# A nanobody against a cyclophilin-like domain, change by change

The target was a cyclophilin-like domain-containing protein from Furfurilactobacillus: MIGNVSLQTCKQGYEFELIENNLSESFYHLLPVFIDLYVGQDTRYWGYLPRKLNIENLPKIVMPPRRGLYYVPSLQTVTIYYRDAISEPANDLYLLGRPKKNLETLAQQANDIVIRAEFKF

The starting binder was a 122-residue nanobody (VHH): QVQLVETGGGLVQAGGSLRLSCAASGNISRIVRIGWYRQAPGKQRELVAAIYKRGNISYADSVQGRFTISRDNAKNAVYLQMNSLTPEDTAVYFCNAGIPDRGSPPDAVLYWGQGTQVTVSS

Modelled complex:
Amino acid sequence: MIGNVSLQTCKQGYEFELIENNLSESFYHLLPVFIDLYVGQDTRYWGYLPRKLNIENLPKIVMPPRRGLYYVPSLQTVTIYYRDAISEPANDLYLLGRPKKNLETLAQQANDIVIRAEFKF
Amino acid sequence: QVQLVETGGGLVQAGGSLRLSCAASGNISRIVRIGWYRQAPGKQRELVAAIYKRGNISYADSVQGRFTISRDNAKNAVYLQMNSLTPEDTAVYFCNAGIPDRGSPPDAVLYWGQGTQVTVSS
Repeated sequence: MIGNVSLQTCKQGYEFELIENNLSESFYHLLPVFIDLYVGQDTRYWGYLPRKLNIENLPKIVMPPRRGLYYVPSLQTVTIYYRDAISEPANDLYLLGRPKKNLETLAQQANDIVIRAEFKF
Repeated sequence: QVQLVETGGGLVQAGGSLRLSCAASGNISRIVRIGWYRQAPGKQRELVAAIYKRGNISYADSVQGRFTISRDNAKNAVYLQMNSLTPEDTAVYFCNAGIPDRGSPPDAVLYWGQGTQVTVSS
């Protein structure tokens, strides 16, 4: 079974199914971790990670990102697209995983938040 | 704009200590991460230690337990106390600050100091 990660707010968790690779493995080794998320447009949240993740031999996303969880090595950040980025180009993004359920309640928060990322089996 | 000025680098014997300082000025209220990177000759720049807006701290595995990052909010300064230094710690150390940029990806702008050389002799 591919492992899952939950991004927990004070009210609920947002689950992502991670792609089985070295990137997700290095991300698992951080868990659990608190992440301060900042709003990016009306499509995403982003936040710094405490350590670099392993992107060896992995492809960048080259088209506008769909809803999902991504790593940005140039900033050492994680990014959650809760809406598809129709008009935005991909910029240094590596795919970590896809949401298991819709992310509408995350979209509704519209403010910077703190989440706890944790393993969910 | 943010200006970052590092001081405190130098030559030190293995097993010794140094304390680096980073003074921040300009639009510093928007900083959400501040800390230290280092770059050894022929290597990529790596994060050494950071303090985040909420006050939490992170360290690279290679320096955990030997280095301590701290800040003085009254002086807008961040410090890196480096103990038990080894020659592998030889690098240029850069102060770095991240500020959110809501416009387009990437979502943050990084500001860098000029760097201060740390050389650990055996």

The site combined target strand residues, including Asp36, Tyr38, Arg44, Trp46 and Tyr48, with loop residues such as Pro50, Arg51 and Leu75, so that charges lay alongside aromatic and aliphatic surfaces. The nanobody met it with all three binding loops (CDR1, CDR2 and CDR3) and part of its framework. Residues are numbered sequentially along each chain, without an antibody numbering scheme.

Every structure and every effect on binding described here was computed, not measured. Each variant was made from the current lead, initially the starting design, and compared with it.

## 1. Arg33→Trp and Arg54→Tyr

Binder Arg33 in CDR1 lay against target Tyr48, while Arg54 in CDR2 formed a salt bridge with target Asp36 and touched Val114. With both arginines replaced by aromatics, predicted binding was far weaker. No reliable pose emerged. Loss of the charge pair was a plausible cause, although the two changes could not be separated.

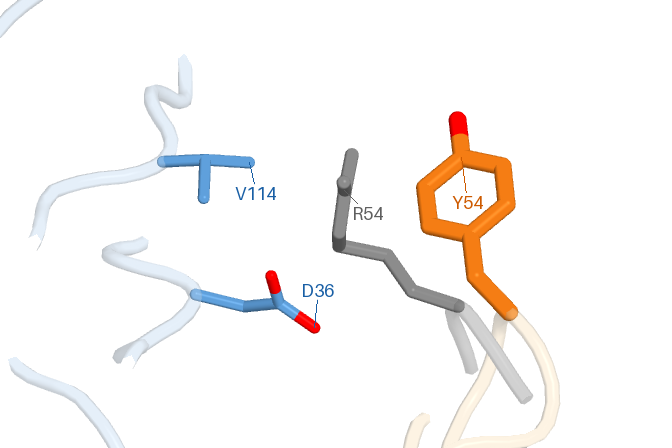
Arg54→Tyr laid onto the earlier pose near target Asp36 and Val114, with the old side chain gray, the new one orange and target residues blue. The close-ups each come from a single predicted structure, whose polar contacts are dashed; the text counts only contacts that most of the models share.

## 2. Pro105→Glu and Asp107→Val

In the binder's CDR3, Pro105 touched target Arg44 and Glu88, and Asp107 rested on target Trp46 while forming a salt bridge with Arg44. The variant ranked far lower and could not be placed with confidence. Valine cannot pair with arginine, and glutamate may have been repelled by target Glu88.

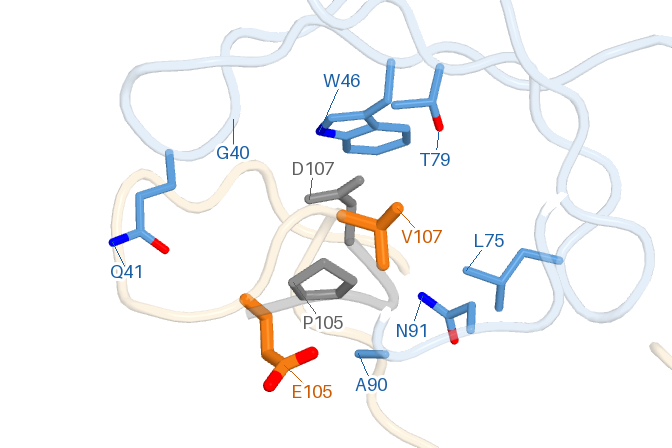
Asp107→Val and Pro105→Glu, with target residues including Gln41, Trp46 and Leu75.

## 3. Gly98→Pro and Gly103→Leu

Two CDR3 glycines were replaced: Gly98, which grazed target Tyr48, and Gly103, whose backbone hydrogen-bonded to target Gln41. The modelled interaction got weaker, and its geometry was uncertain. Glycine permits backbone angles that other residues resist, so either change may have distorted the loop.

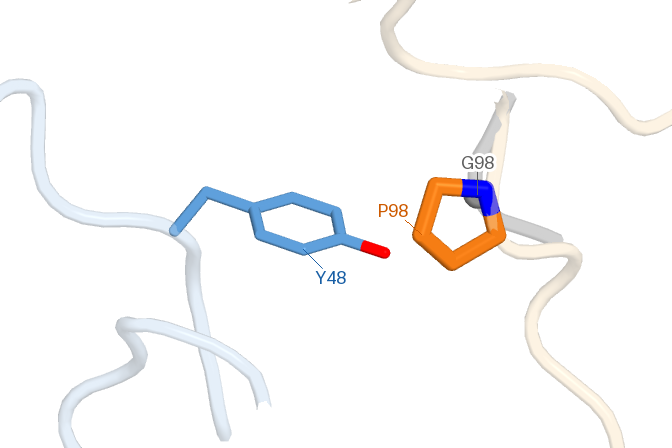
Gly98→Pro laid onto the earlier pose, beside target Tyr48.

## 4. Ile99→Trp

Binder Ile99, in CDR3, made only glancing contact with target Tyr48. With tryptophan there, the nanobody was much less likely to bind, by the model. There was no dependable pose to show why, though the indole may have been too bulky for this part of the loop.

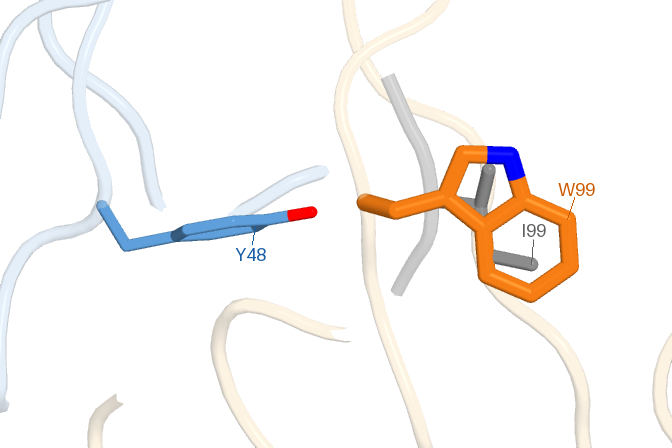
Ile99→Trp beside target Tyr48.

## 5. Pro106→Trp and Ala108→Phe

CDR3 residues Pro106 and Ala108 both touched target Leu75, and the alanine also met Trp46. Putting large rings at both positions made predicted binding much weaker. The model settled on no clear arrangement; crowding or the loss of proline's backbone restraint could have been responsible.

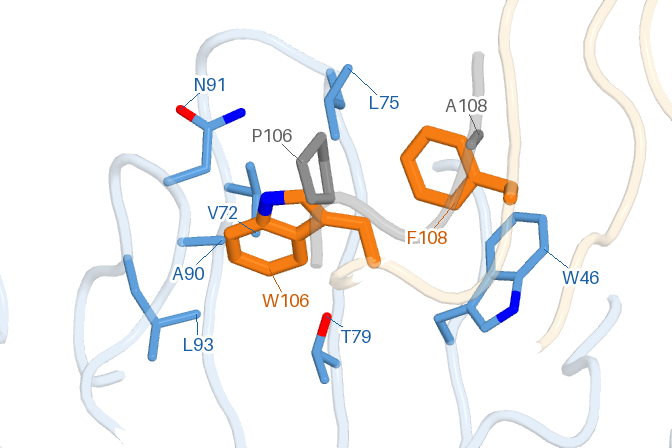
Pro106→Trp and Ala108→Phe among target residues including Trp46, Leu75 and Asn91.

## 6. Ala108→Val

Here binder Ala108, whose methyl group lay against target Trp46 and Leu75, was changed alone. The variant ranked far higher and became the current lead.

Valine kept both partners, and its extra methyl groups probably filled the hydrophobic space between them more completely. Nearby, binder Arg102 gained contact with target Val39, and binder Asp107 added contact with target Gly40 and a backbone hydrogen bond to Trp46. Binder Pro105 no longer touched target Arg44.

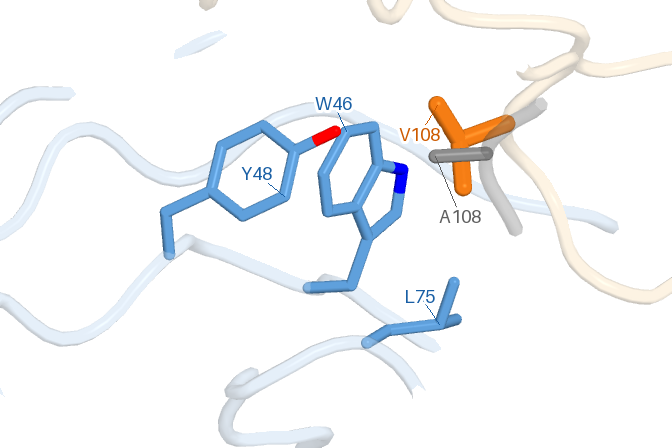
Ala108→Val with target Trp46, Tyr48 and Leu75.

## 7. Arg54→Tyr

In the current lead, binder Arg54 lay against target Asp36 in a salt bridge. The tyrosine variant was expected to be a far weaker binder and had no trustworthy pose. Isolated this time, the change suggested that a neutral ring could not replace the positive charge facing that carboxylate.

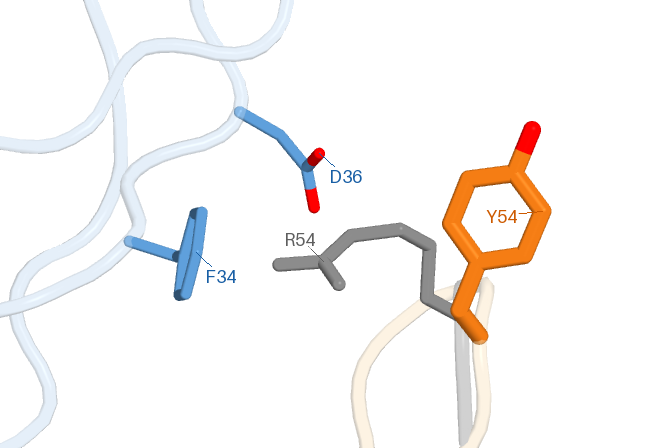
Arg54→Tyr laid onto the earlier pose, near target Phe34 and Asp36.

## 8. Arg33→Lys and Ser58→Ile

Binder Arg33 rested on target Tyr48 and hydrogen-bonded to the backbone of Leu75; binder Ser58, in CDR2, touched target Pro50. The modelled interaction became much weaker, leaving the new contacts unresolved. Lysine keeps the charge but lacks arginine's flat guanidinium group, which may have mattered, as may isoleucine's bulk.

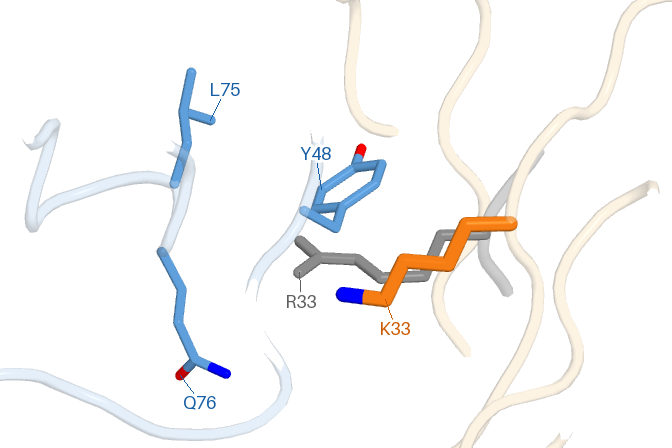
Arg33→Lys with target Tyr48, Leu75 and Gln76.

## 9. Val32→Thr and Gly98→Asp

Binder Val32, in CDR1, touched target Tyr38, while binder Gly98 only brushed target Tyr48. Predicted binding was stronger, and both changes were carried forward.

Each new side chain contacted target Tyr48 and hydrogen-bonded to it, and threonine also kept the contact with Tyr38. A tyrosine hydroxyl can both donate and accept hydrogen bonds, which may explain why small polar partners suited it, though neither change could be credited alone. Binder Leu47 and Pro105 gained contact with target Gln76 and Arg44, respectively. Losses included the salt bridge from binder Asp61 to target Arg51.

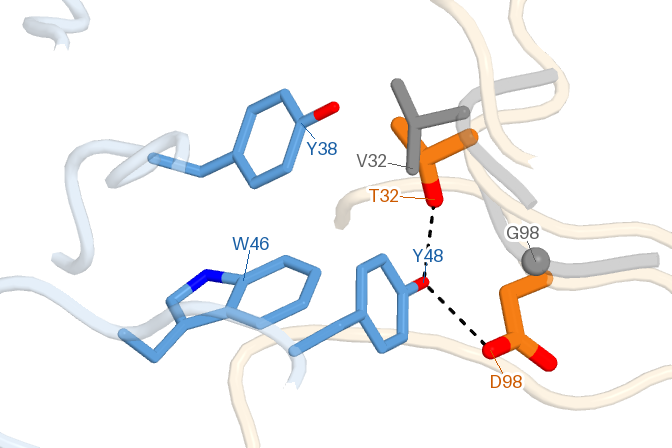
Val32→Thr and Gly98→Asp with target Tyr38, Trp46 and Tyr48.

## 10. Thr32→Val and Asp107→Gly

Binder Thr32 touched target Tyr38 and hydrogen-bonded to Tyr48, while binder Asp107 lay on target Gly40 and Trp46 and paired with Arg44. This variant ranked far below the current lead.

Valine still touched both tyrosines but made no hydrogen bond, and glycine merely grazed target Leu75. The pose shifted, breaking the bond from binder Arg33 to the target backbone. The polar groups that were removed had probably helped hold the nanobody in register.

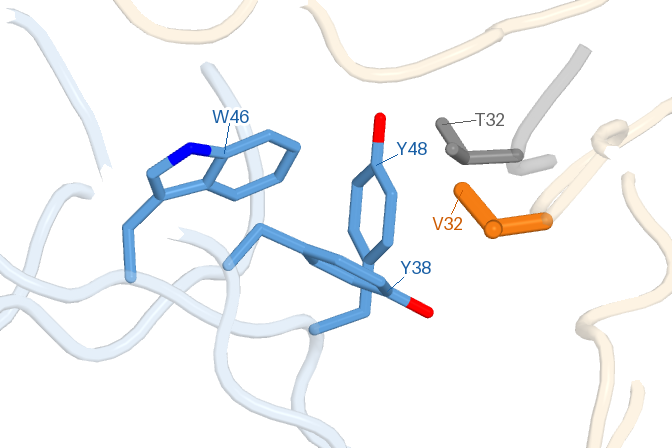
Thr32→Val with target Tyr38, Trp46 and Tyr48.

## 11. Thr32→Gly and Pro105→Asp

These changes removed the binder side chain at target Tyr38 and Tyr48 and replaced the proline beside target Arg44 and Glu88. By the model, binding was far less likely, with no well-defined complex. Lost packing at position 32 could have contributed, as could an acid near target Glu88 or a looser CDR3.

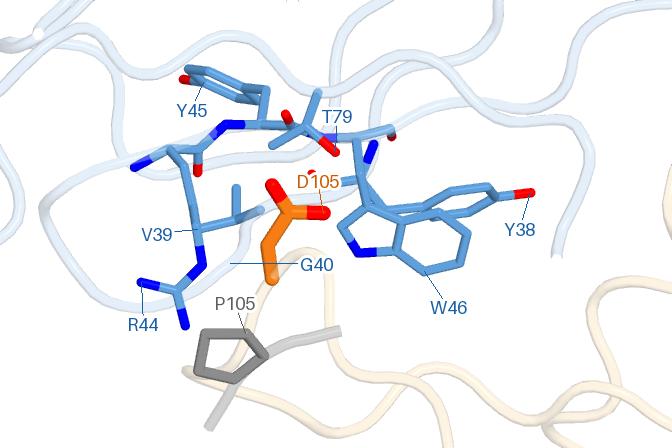
Pro105→Asp laid onto the earlier pose, with target residues including Gly40, Arg44 and Trp46.

## 12. Arg33→Ala and Asp107→Gly

Binder Arg33 spanned target Tyr48 and the Leu75 backbone, and binder Asp107 held the salt bridge to target Arg44. Trimming both left the modelled interaction far weaker. The pose was uncertain, perhaps because CDR1 and CDR3 had each lost a polar anchor.

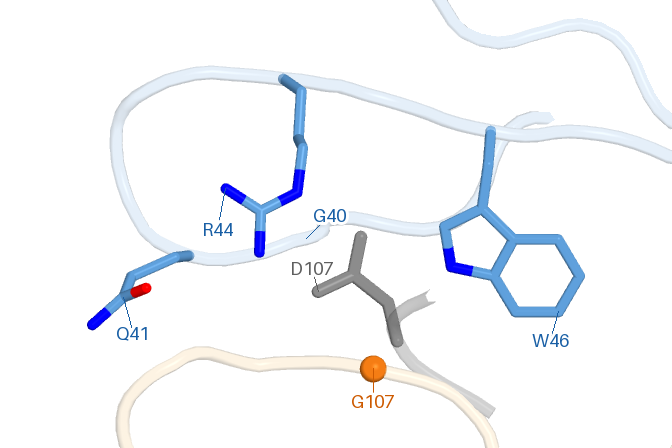
Asp107→Gly laid onto the earlier pose, with target Gly40, Gln41, Arg44 and Trp46.

## 13. Ile34→Thr and Asp107→Gly

Binder Ile34, in CDR1, had no consistent contact with the target, whereas binder Asp107 engaged target Gly40, Arg44 and Trp46. The result was expected to be a much weaker binder and could not be positioned reliably. The missing carboxylate was again a likely cause, although threonine might also have disturbed the nanobody's own packing.

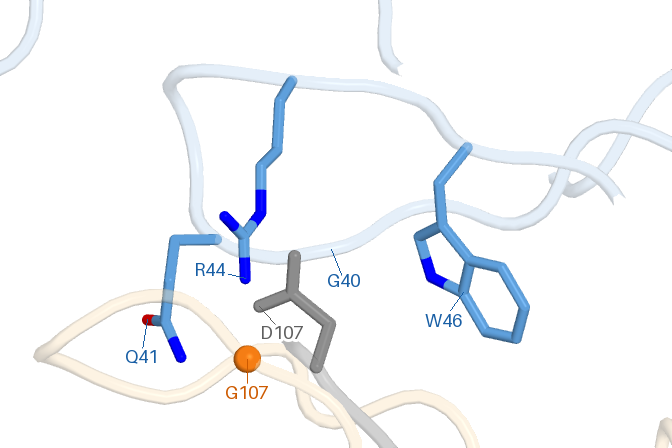
Asp107→Gly with target Gly40, Gln41, Arg44 and Trp46.

## 14. Ser58→Asn

The small side chain of binder Ser58 sat against target Pro50. With asparagine in its place, the design ranked far lower.

Asparagine kept that contact and added a hydrogen bond to the proline's backbone, while binder Leu47 lost touch with target Gln76. These contacts did not explain so large a drop, and the extra hydrogen bond was a poor guide to the outcome.

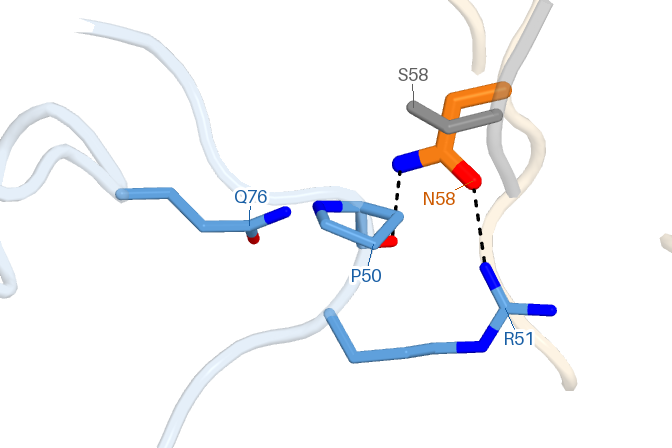
Ser58→Asn with target Pro50, Arg51 and Gln76.

## 15. Arg33→Ala and Pro106→Tyr

Both binder residues met target Leu75: Pro106 by packing, and Arg33 by a hydrogen bond to its backbone while lying on target Tyr48. Predicted binding weakened sharply. Without a credible pose, the loss of arginine's contacts could not be distinguished from the effect of the new ring.

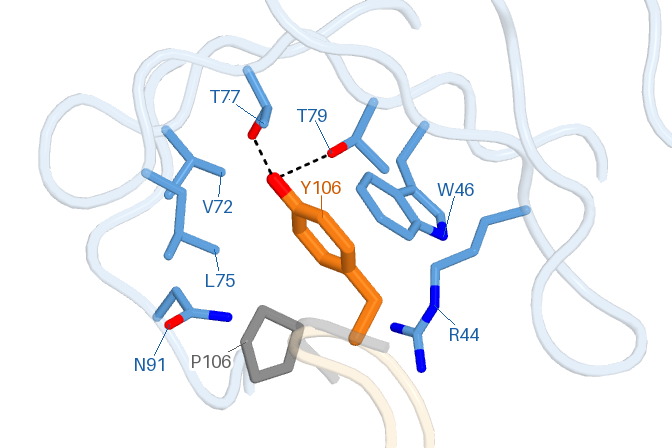
Pro106→Tyr among target residues including Trp46, Leu75 and Asn91.

## 16. Arg33→Ala and Ile57→Thr

Binder Arg33, the partner of target Tyr48 and Leu75, was now changed together with Ile57, a CDR2 residue with no lasting target contact. The modelled interaction got much weaker.

Alanine still touched target Tyr48 but could not make arginine's hydrogen bond, and threonine found no steady partner. Binder Pro106 gained contact with target Asn91, and binder Asp107 bonded to the backbone of target Gln41. These additions apparently did not make up for the arginine.

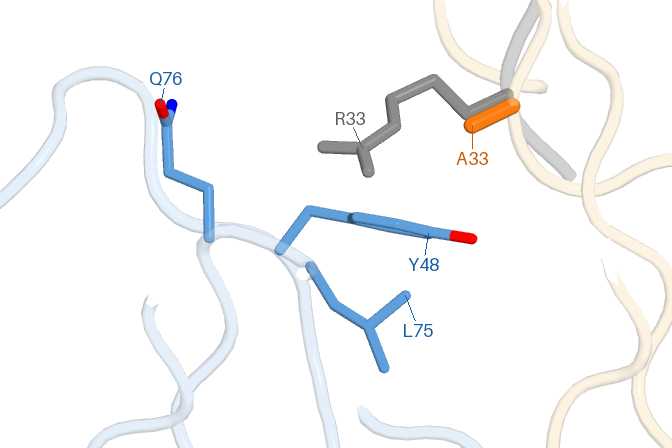
Arg33→Ala with target Tyr48, Leu75 and Gln76.

## 17. Ile57→Thr and Pro106→Tyr

Binder Ile57 had no regular partner on the target, and binder Pro106 lay against target Leu75. The variant ranked higher and became the current lead.

Tyrosine rested on target Ala90 and made a backbone hydrogen bond to Asn91, while threonine still lacked a steady contact. Binder Gly103 and Pro105 formed backbone hydrogen bonds to target Gln41 and Arg44, respectively, and binder Asp61 regained its salt bridge with target Arg51. A reseated CDR3 was a plausible explanation, though neither change was tested alone. Since each had fared poorly alongside Arg33→Ala, that change was the likely liability in variants 15 and 16.

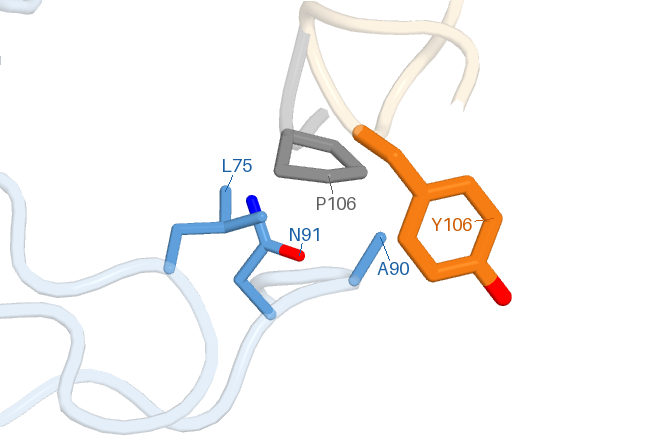
Pro106→Tyr with target Leu75, Ala90 and Asn91.

## The final design and what the target wants

Variant 17 was the best overall and ranked far above the start. It carried Val32→Thr, Ile57→Thr, Gly98→Asp, Pro106→Tyr and Ala108→Val.

Final sequence: QVQLVETGGGLVQAGGSLRLSCAASGNISRITRIGWYRQAPGKQRELVAAIYKRGNTSYADSVQGRFTISRDNAKNAVYLQMNSLTPEDTAVYFCNADIPDRGSPYDVVLYWGQGTQVTVSS

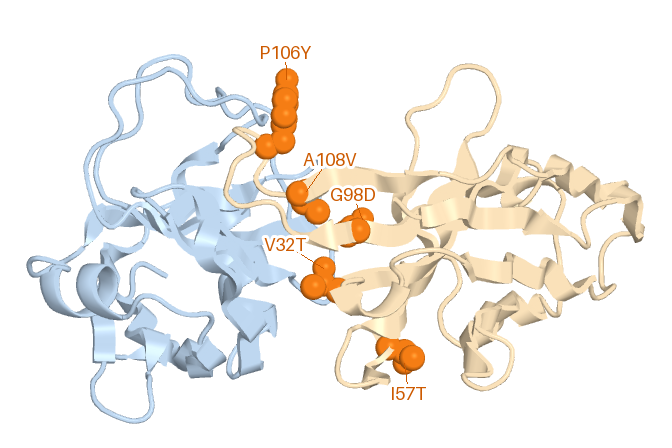
The whole final complex, with the target pale blue, the binder pale orange and side chains that differ from the start as orange spheres.

The predictions favored a modest, branched hydrophobic side chain at binder position 108, against target Trp46 and Leu75. Valine there was the only gain traced to a single change. Around target Tyr48, they favored small hydrogen-bonding partners, binder Thr32 and Asp98 as a pair, together with Arg33, which could lie on the ring and reach the target backbone at Leu75. Tyrosine at binder position 106, beside target Ala90, was favored in company with Thr57 when Arg33 was kept.

They also favored complementary charges: binder Arg54 opposite target Asp36, and binder Asp107 opposite target Arg44. The case for Arg54 rested on an isolated change. Arg33 and Asp107 were only replaced alongside other changes, but every variant lacking either ranked far lower.

On the binder, the predictions argued against tyrosine at 54, asparagine at 58 and tryptophan at 99. Less directly, they disfavored acids in place of Pro105, large rings at 106 and 108 together, and proline at 98 combined with leucine at 103. The designs predicted to bind best kept Arg33, Arg54 and Asp107, left position 58 small, and fitted the target's aromatic residues with compact side chains.